Antibody Mutations Against a Phospholipid Transfer Protein

The target is the phosphatidylglycerol/phosphatidylinositol transfer protein of Anaeramoeba flamelloides: MLKLLIVLLLVSTIYCKSWELCSSSEKDILTVKTVSIVPEPIQKGKNVTITFDGTLSEAIKDPANIHLEVYMSGIKIFTKDMDMCTAQNDVPCPISAGEHKLSQSFEVPAFVPTGEFTGKIVATNYDKKEVICIKFDEKIQG

The starting antibody Fv, numbered sequentially along each chain, is: VH: EVQLVESGGGLVQPGGSLRLSCAASGFTIIDYRMSWVRQAPGKGLEWVASIRPSRGITDYADSVKGRFTISADTSKNTAYLQMNSLRAEDTAVYYCARSMTHRFFLELWGQGTLVTVSS VL: DIQMTQSPSSLSASVGDRVTITCRASQDIYGVLAWYQQKPGKAPKLLIYSASTLQSGVPSRFSGSGSGTDFTLTISSLQPEDFATYYCQQLASLPYTFGQGTKVEIK

Here is the predicted structure of the unmutated complex.
Amino acid sequence: MLKLLIVLLLVSTIYCKSWELCSSSEKDILTVKTVSIVPEPIQKGKNVTITFDGTLSEAIKDPANIHLEVYMSGIKIFTKDMDMCTAQNDVPCPISAGEHKLSQSFEVPAFVPTGEFTGKIVATNYDKKEVICIKFDEKIQG
Amino acid sequence: EVQLVESGGGLVQPGGSLRLSCAASGFTIIDYRMSWVRQAPGKGLEWVASIRPSRGITDYADSVKGRFTISADTSKNTAYLQMNSLRAEDTAVYYCARSMTHRFFLELWGQGTLVTVSS
Amino acid sequence: DIQMTQSPSSLSASVGDRVTITCRASQDIYGVLAWYQQKPGKAPKLLIYSASTLQSGVPSRFSGSGSGTDFTLTISSLQPEDFATYYCQQLASLPYTFGQGTKVEIK
């Protein structure tokens, strides 16, 4: 009980989020409770894992897409589309409605610059409905 | 009227300390990135440090890491540069500058404050 | 660190001349480059951001171009108020380095 309370207090004091929901997110299939990004700061040449803890209002079905845009100082330097159903590592599609903890890993190329990046991740279902849209601010170091 | 005003420069001996202030008016520094850039007499520009107050992110040039600390007090709308263990090569005019959080170029500059490190 | 090399270090020109200043980065900076103008005793002033975008209030005789590692500031018809020192700065990767400057003097 006390250990759990200490962990919750530490989490609550961490603060300025590195992410926020997009303005379009009111209708999203995923209602997010928490998002984690590991590691922070992001490391060049290693993976970064994003975990969503939340509730799906409907099932996620193949083909589903993850669209990533990355910006440095307002300049789009990278974009990638990934198949959500083959890219994930926990639950194969279809992913049922209800509560889930969903993870997605991205490889960070070793050649990217060191500094602050912004970006947007948009996940869409087979029918093009938005599953989730987040904007992020992250630091990459090597 | 949007402006930055630096203060706190002066003469200090090697090994000494000095704190520079950058008072912002016409905007709130929590919404921006604040930077210090210095220029030694007759020399070019050198980026020193940056802070993003909304995230608490700070970055430093290698030449000042461990000696200088950038900070912000959003209630006073002021950025600071604490300079410790000062050396002769730290002698410069120190400029404060503003950039947007998503565009890093330095769009607004103060007029600078002179720091002289001399015996 | 990304080194920024400006060329030339100084130049002399007459009013009405076309002036070209170059800036070379030691590695790709993705167009994340700014040009500043500095007059003696004054703070720098932003002219161009993102390699080619003119800052508000800057005369249209200033232009920027380039990509990758090679960038150019051009003044199409030099005016008396343009005699100054010009600096490029990359903001792609920490530390955010400046070029050494190019002094533009009256002939």

Nothing here has been measured; all structures and effects on binding are computed predictions.

Round 1 makes light-chain A92F in CDR-L3, where the alanine rests against target Met72. Does it strengthen the predicted hold on the target? Yes, it does, and this design becomes the reference, the best so far, on which the next round builds. Phe92 reaches target Met72, Ile77 and Pro113, taking over the Met72 and Pro113 contacts from light-chain Tyr30, while light-chain Ser93 adds a hydrogen bond to target Thr114. A larger nonpolar side chain probably covers this hydrophobic patch better.

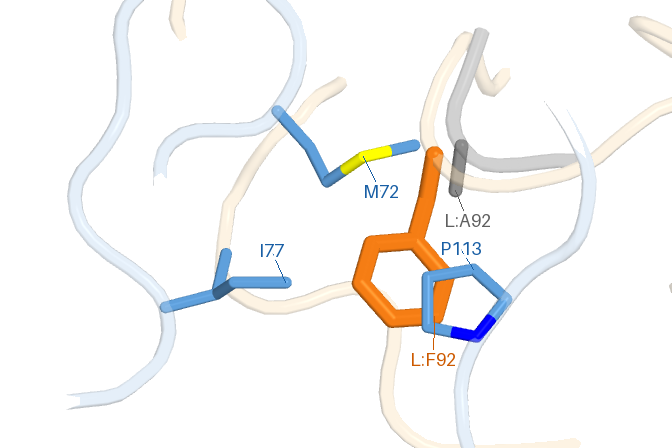
Light-chain A92F beside target Met72, Ile77 and Pro113, with the old side chain gray, the new one orange and target residues blue. Dashes in these pictures mark polar contacts in a single prediction; the text counts only contacts that most of the models share.

Round 2 pairs heavy-chain R33N and F104N. Arg33, in CDR-H1, forms a salt bridge with target Glu116. Phe104, in CDR-H3, lies against target Ser73 and Glu116, and its backbone hydrogen-bonds to Ser73. Is this variant predicted to bind more strongly? No, it appears to bind far more weakly and is dropped. There is no reliable pose to inspect, but losing both a charge and a ring around Glu116 is a plausible cause.

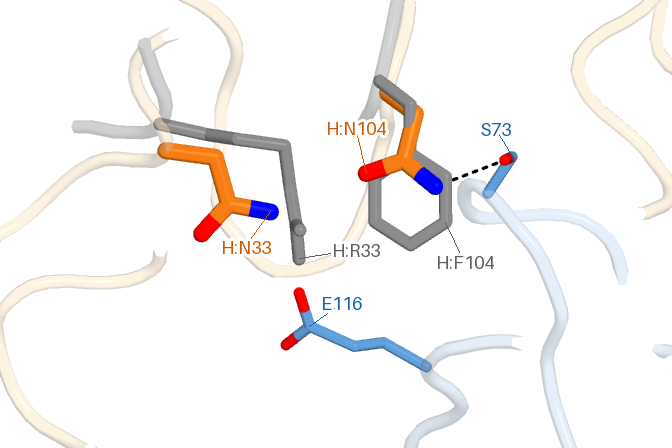
Heavy-chain F104N and R33N with target Ser73 and Glu116.

Round 3 combines heavy-chain F104S and F105Y, replacing neighboring rings that both touch target Ser73. Does the variant retain less predicted affinity than the reference? Yes, far less, and it is discarded. Its placement on the target is uncertain. Serine may be too small to fill position 104, though the added hydroxyl at 105 could also contribute.

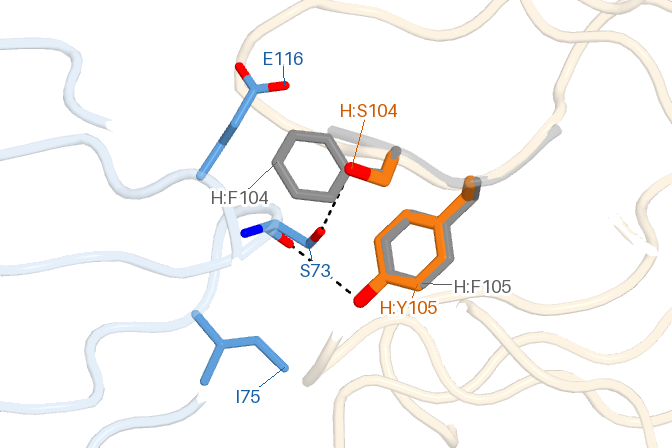
Heavy-chain F104S and F105Y with target Ser73, Ile75 and Glu116.

Round 4 tries heavy-chain R52Q and F104Q. Arg52, in CDR-H2, makes salt bridges to target Glu116 and Asp137, while Phe104 sits against Ser73 and Glu116. Is the change neutral for predicted binding? No, it is severely detrimental, so the reference stands. Again no dependable pose emerges. These heavy losses all remove the ring at 104, which suggests that it matters, but each includes another mutation.

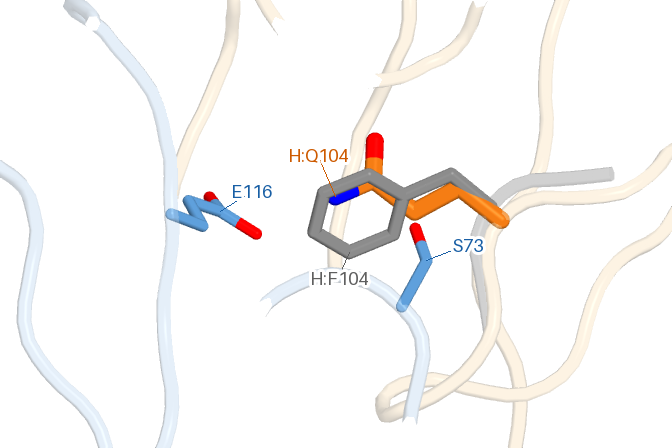
Heavy-chain F104Q with target Ser73 and Glu116.

Round 5 introduces heavy-chain G56D and light-chain V32I. Gly56, in CDR-H2, has no lasting target contact, and Val32, in CDR-L1, touches target Ile75. Do they strengthen the modelled grip? No, it weakens, and neither is kept. Ile32 reaches target Met72 as well and heavy-chain Arg55 settles against target Asp137, but light-chain Ser93 loses its hydrogen bonds to target Thr114. Asp56 makes no stable contact. The isoleucine may nudge CDR-L3, or the aspartate may suit neither its loop nor the acidic surface nearby.

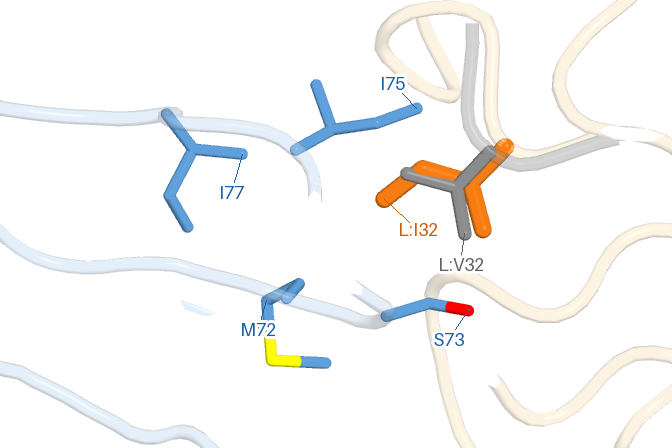
Light-chain V32I with target Met72, Ser73, Ile75 and Ile77.

Round 6 joins heavy-chain R33N and G56W, replacing an arginine paired with target Glu116 and a glycine that stays clear of the target. Is stronger binding predicted? No, it appears weaker, and the pair is rejected. Asn33 only grazes Glu116, and Trp56 finds no steady partner. Heavy-chain His102 gains a hydrogen bond to target Asp137, but heavy-chain Phe104 loses its packing with target Ser73, as does light-chain Phe92 with target Met72. The missing salt bridge is a likely cause, although the loop may also need its glycine.

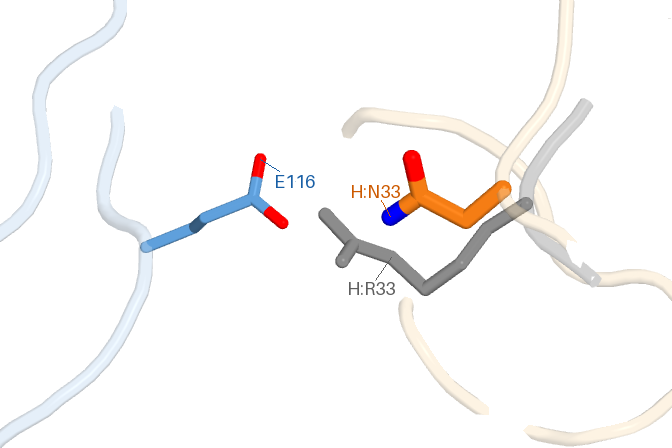
Heavy-chain R33N with target Glu116.

Round 7 makes heavy-chain R103Q in CDR-H3, where the arginine just brushes target Ser73. Does the variant retain less predicted affinity? No, it retains about the same, and the reference is unchanged. Gln103 skims target Ser73 and Gly74. With no salt bridge to lose, this position seems to have little need of its charge.

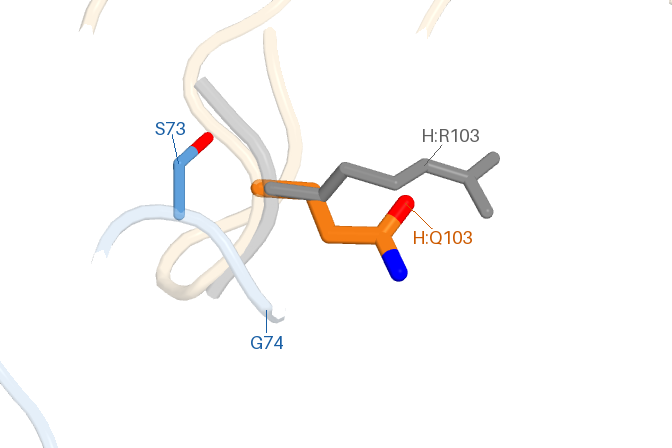
Heavy-chain R103Q with target Ser73 and Gly74.

Round 8 tests heavy-chain I57S and light-chain Y30F. Ile57, in CDR-H2, leans on target Glu116, and Tyr30, in CDR-L1, on target Ile77. Is the pair neutral for modelled binding? Yes, roughly, and it is not adopted. Ser57 trades packing for a hydrogen bond to Glu116, Phe30 keeps the Ile77 contact, and heavy-chain Arg55 moves against target Asp137. The trade may be an even one, and the tyrosine hydroxyl looks dispensable.

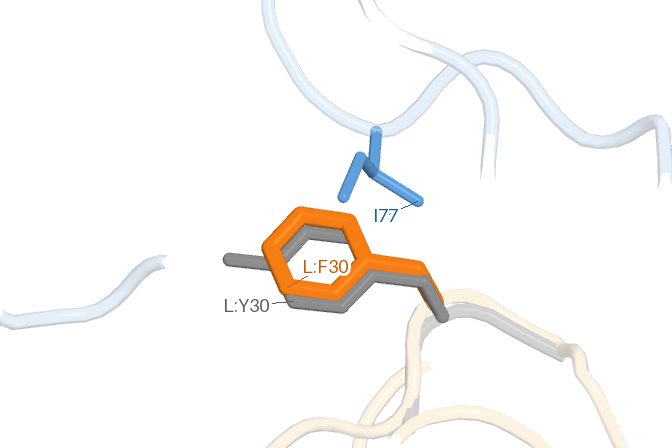
Light-chain Y30F with target Ile77.

Round 9 makes heavy-chain I30Y and I57F. Ile30, in CDR-H1, has no consistent target contact, while Ile57 touches target Glu116. Do they strengthen predicted binding? Yes, and both enter the new reference. Tyr30 hydrogen-bonds to the backbone of target Ile14 and Cys16, and Phe57 spans target Glu116 and Lys139. Tyrosine offers reach and a polar tip, and a phenyl ring can lie along the carbon stems of charged side chains. Either or both could explain the gain.

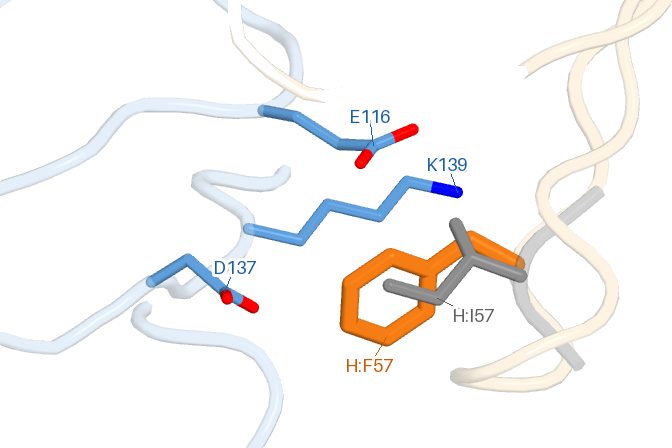
Heavy-chain I57F with target Glu116, Asp137 and Lys139.

Round 10 brings heavy-chain F104H and F105N. Both phenylalanines contact target Ser73, and Phe104 also meets Glu116. Is this variant predicted to bind more strongly? Yes, far more strongly, and it becomes the reference. His104 preserves the packing and backbone hydrogen bond with Ser73 and adds a hydrogen bond to the Glu116 backbone, while Asn105 only brushes Ser73. Heavy-chain Arg55 gains a salt bridge to target Glu138, which heavy-chain Phe57 now touches too. Unlike asparagine, serine or glutamine, histidine offers polarity while keeping a flat ring, which may be why it fits. Asn105 could share the credit.

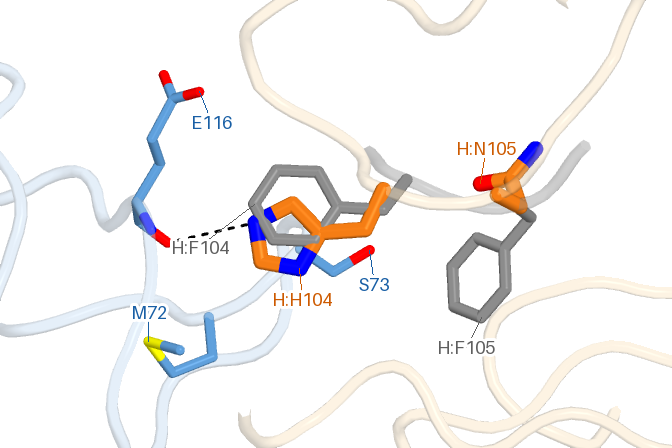
Heavy-chain F104H and F105N with target Met72, Ser73 and Glu116.

Round 11 tries heavy-chain F57W and light-chain Y30I. Phe57 covers target Glu116, Glu138 and Lys139, and the light-chain tyrosine contacts target Ile77. Does the variant retain less predicted affinity? No, it retains much the same, and the reference stays. Both new residues keep the old partners. Phenylalanine apparently supplies enough surface already, and Ile77 seems to accept aliphatic and aromatic neighbors alike.

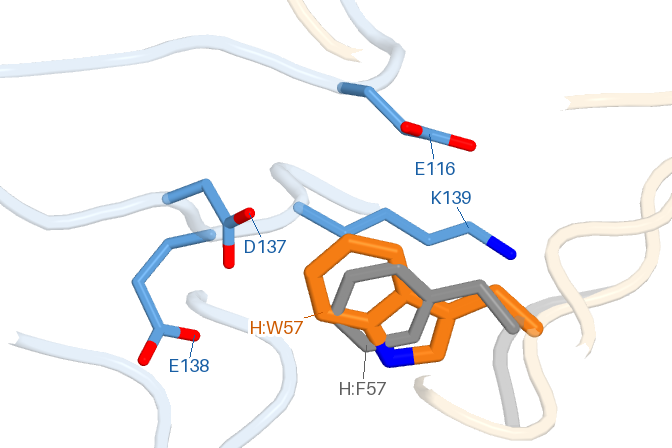
Heavy-chain F57W with target Glu116, Asp137, Glu138 and Lys139.

Round 12 combines heavy-chain Y30V and R55H. In the reference, Tyr30 hydrogen-bonds to the backbone of target Cys16. Arg55, in CDR-H2, rests on target Cys16 and Ser18, forms salt bridges with Glu40, Asp137 and Glu138, and hydrogen-bonds to the Asp137 backbone. Is the change neutral for predicted binding? No, it is strongly detrimental and is discarded. Val30 has no steady contact, His55 merely grazes target Lys17, Ser18 and Asp137, and heavy-chain Ser54 loses its backbone hydrogen bond with Cys16. Valine lacks the hydroxyl and histidine is short and mostly uncharged, so this whole edge probably loosens.

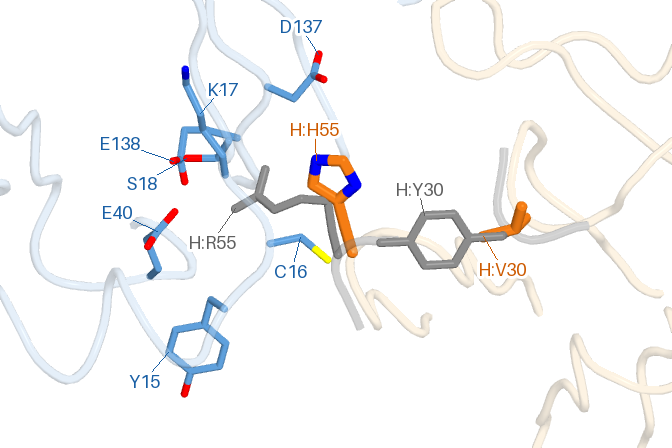
Heavy-chain R55H and Y30V with target Cys16, Ser18, Glu40, Asp137 and Glu138.

Round 13 makes heavy-chain R52A alone. Arg52 lies against target Glu116 and forms salt bridges with it and Asp137. Does the mutation strengthen the modelled hold? No, it weakens it, so arginine stays. Ala52 hardly reaches Glu116. Heavy-chain His104 picks up target Met72, but heavy-chain Tyr30 loses its bond to target Cys16 and heavy-chain Arg55 its bridge to target Glu138. Arg52 seems both to complement the acids and to help position its neighbors.

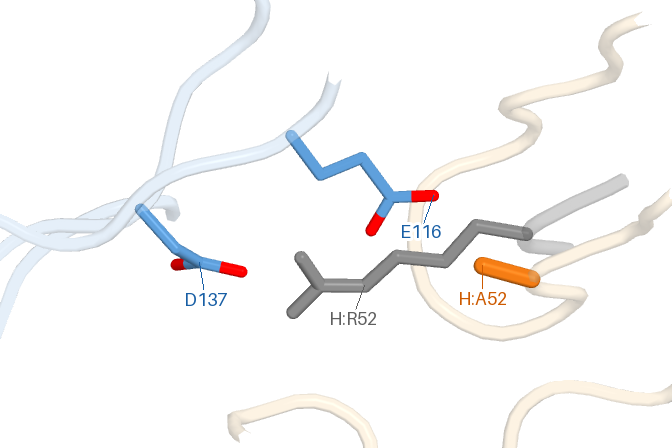
Heavy-chain R52A with target Glu116 and Asp137.

Round 14 makes heavy-chain R55L, replacing the arginine that rests on target Cys16 and Ser18 and pairs with Glu40, Asp137 and Glu138. Is the variant predicted to bind more strongly? No, it appears weaker and is set aside. Leu55 keeps the packing with Cys16 and Ser18 but none of the polar bonds, while heavy-chain Arg52 gains packing with Asp137. Bulk alone seems insufficient here, pointing to the arginine's charged tip.

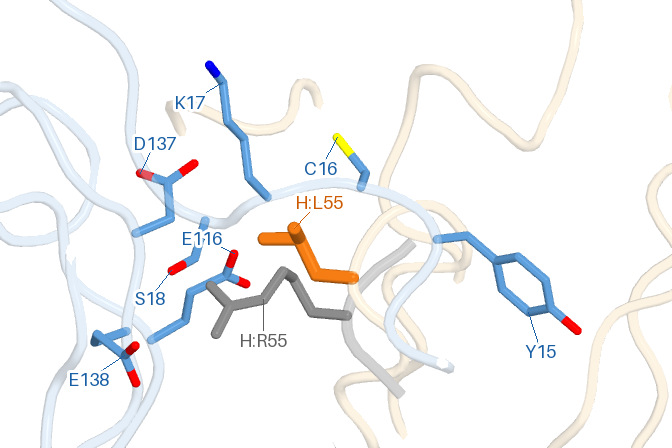
Heavy-chain R55L with target Cys16, Ser18, Asp137 and Glu138.

Round 15 pairs heavy-chain S54L and F57L in CDR-H2. Ser54 shares a backbone hydrogen bond with target Cys16, and Phe57 covers target Glu116, Glu138 and Lys139. Does the variant retain less predicted affinity? Yes, it does, and neither mutation is kept. Leu54 loses the bond and just skims target Tyr15, while Leu57 no longer reaches Glu138. Heavy-chain Tyr30 also lets go of Cys16, and heavy-chain Arg55 of Cys16 and Glu138. A bulkier residue at 54 may block the close approach of the backbones, and leucine at 57 may cover too little.

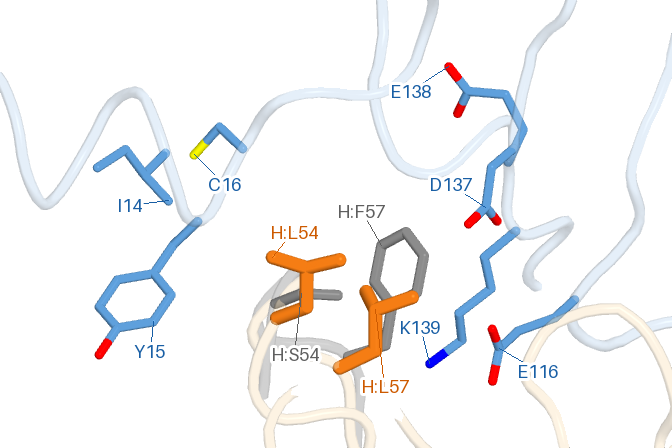
Heavy-chain F57L and S54L with target Tyr15, Cys16, Glu116, Glu138 and Lys139.

Round 16 tests heavy-chain H102Y and light-chain Y96N. His102, in CDR-H3, makes a backbone hydrogen bond with target Gly74, and Tyr96, in CDR-L3, lightly touches target Thr114, Gly115 and Glu116. Is the pair neutral for computed binding? No, it is detrimental, and the reference holds. Tyr102 keeps the backbone bond, but Asn96 has no lasting contact. Heavy-chain His104 swaps its hydrogen bond to the Glu116 backbone for packing, heavy-chain Phe57 leaves target Glu138, and heavy-chain Arg103 settles on target Ser73. Either mutation might shift CDR-H3; the contacts do not reveal which.

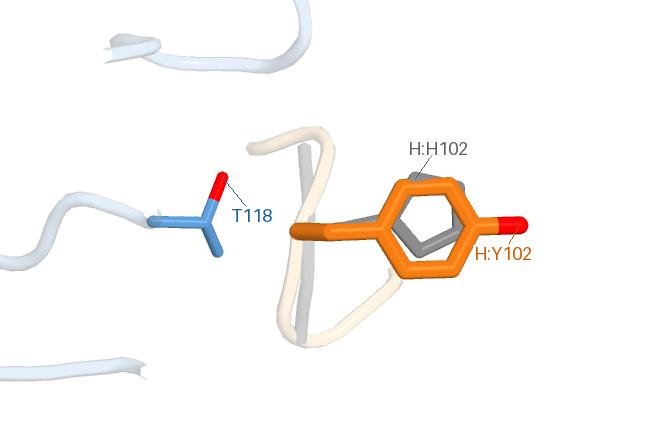
Heavy-chain H102Y with target Thr118.

Round 17 makes light-chain F92L, where the ring covers target Met72, Ile77 and Pro113. Does it strengthen predicted binding? No, binding stays roughly where it was, and phenylalanine is retained. Leu92 touches the same residues, suggesting that the patch needs hydrophobic bulk but not necessarily a ring.

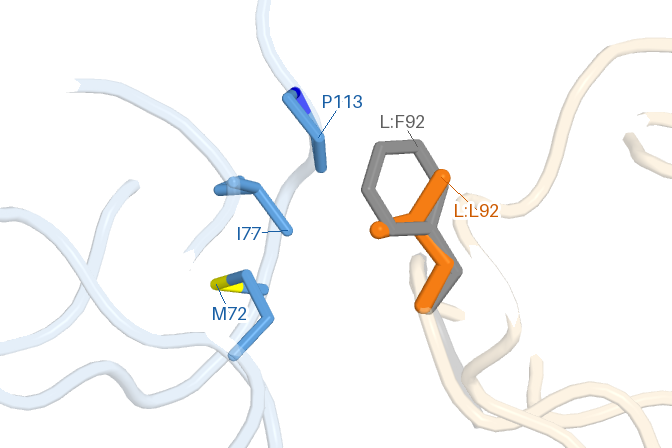
Light-chain F92L with target Met72, Ile77 and Pro113.

The best design overall comes from round 10 and carries light-chain A92F with heavy-chain I30Y, I57F, F104H and F105N. It is predicted to bind far better than the start, with a confidently modelled interface.

Its sequence is: VH: EVQLVESGGGLVQPGGSLRLSCAASGFTIYDYRMSWVRQAPGKGLEWVASIRPSRGFTDYADSVKGRFTISADTSKNTAYLQMNSLRAEDTAVYYCARSMTHRHNLELWGQGTLVTVSS VL: DIQMTQSPSSLSASVGDRVTITCRASQDIYGVLAWYQQKPGKAPKLLIYSASTLQSGVPSRFSGSGSGTDFTLTISSLQPEDFATYYCQQLFSLPYTFGQGTKVEIK

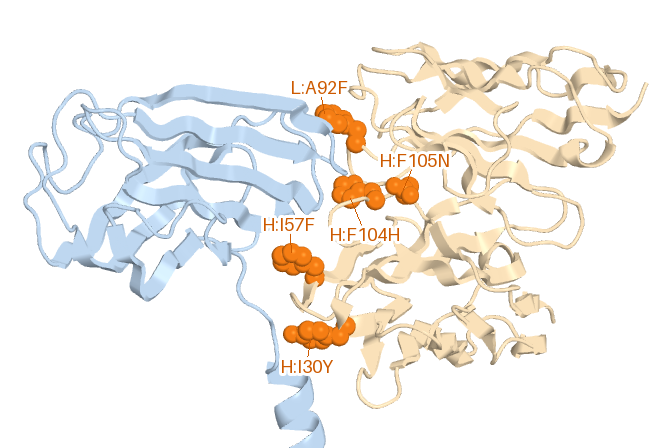
The final complex, with the target pale blue, the binder pale orange and side chains that differ from the start as orange spheres.

Against this target, the predictions favor positive charge facing the acidic cluster of Glu40, Glu116, Asp137 and Glu138. Heavy-chain Arg52 and Arg55 have the clearest support, and heavy-chain Arg33 probably helps. The hydrophobic patch of target Met72, Ile77 and Pro113 favors phenylalanine or leucine at light-chain 92, while light-chain 30 tolerates several hydrophobic side chains.

Evidence from paired mutations further favors a ring at heavy-chain 104 beside target Ser73 and Glu116, best as histidine with Asn105. It also supports an aromatic residue at heavy-chain 57 over target Glu116, Glu138 and Lys139, and heavy-chain Tyr30 and a small Ser54 bonding to the target's Cys16 backbone.

The predictions argue against removing the salt-bridging arginines or putting a ringless polar residue at heavy-chain 104. Less certainly, they discourage replacing heavy-chain Gly56, changing heavy-chain His102 together with light-chain Tyr96, or disturbing the hydrogen bonds from light-chain Ser93 to target Thr114.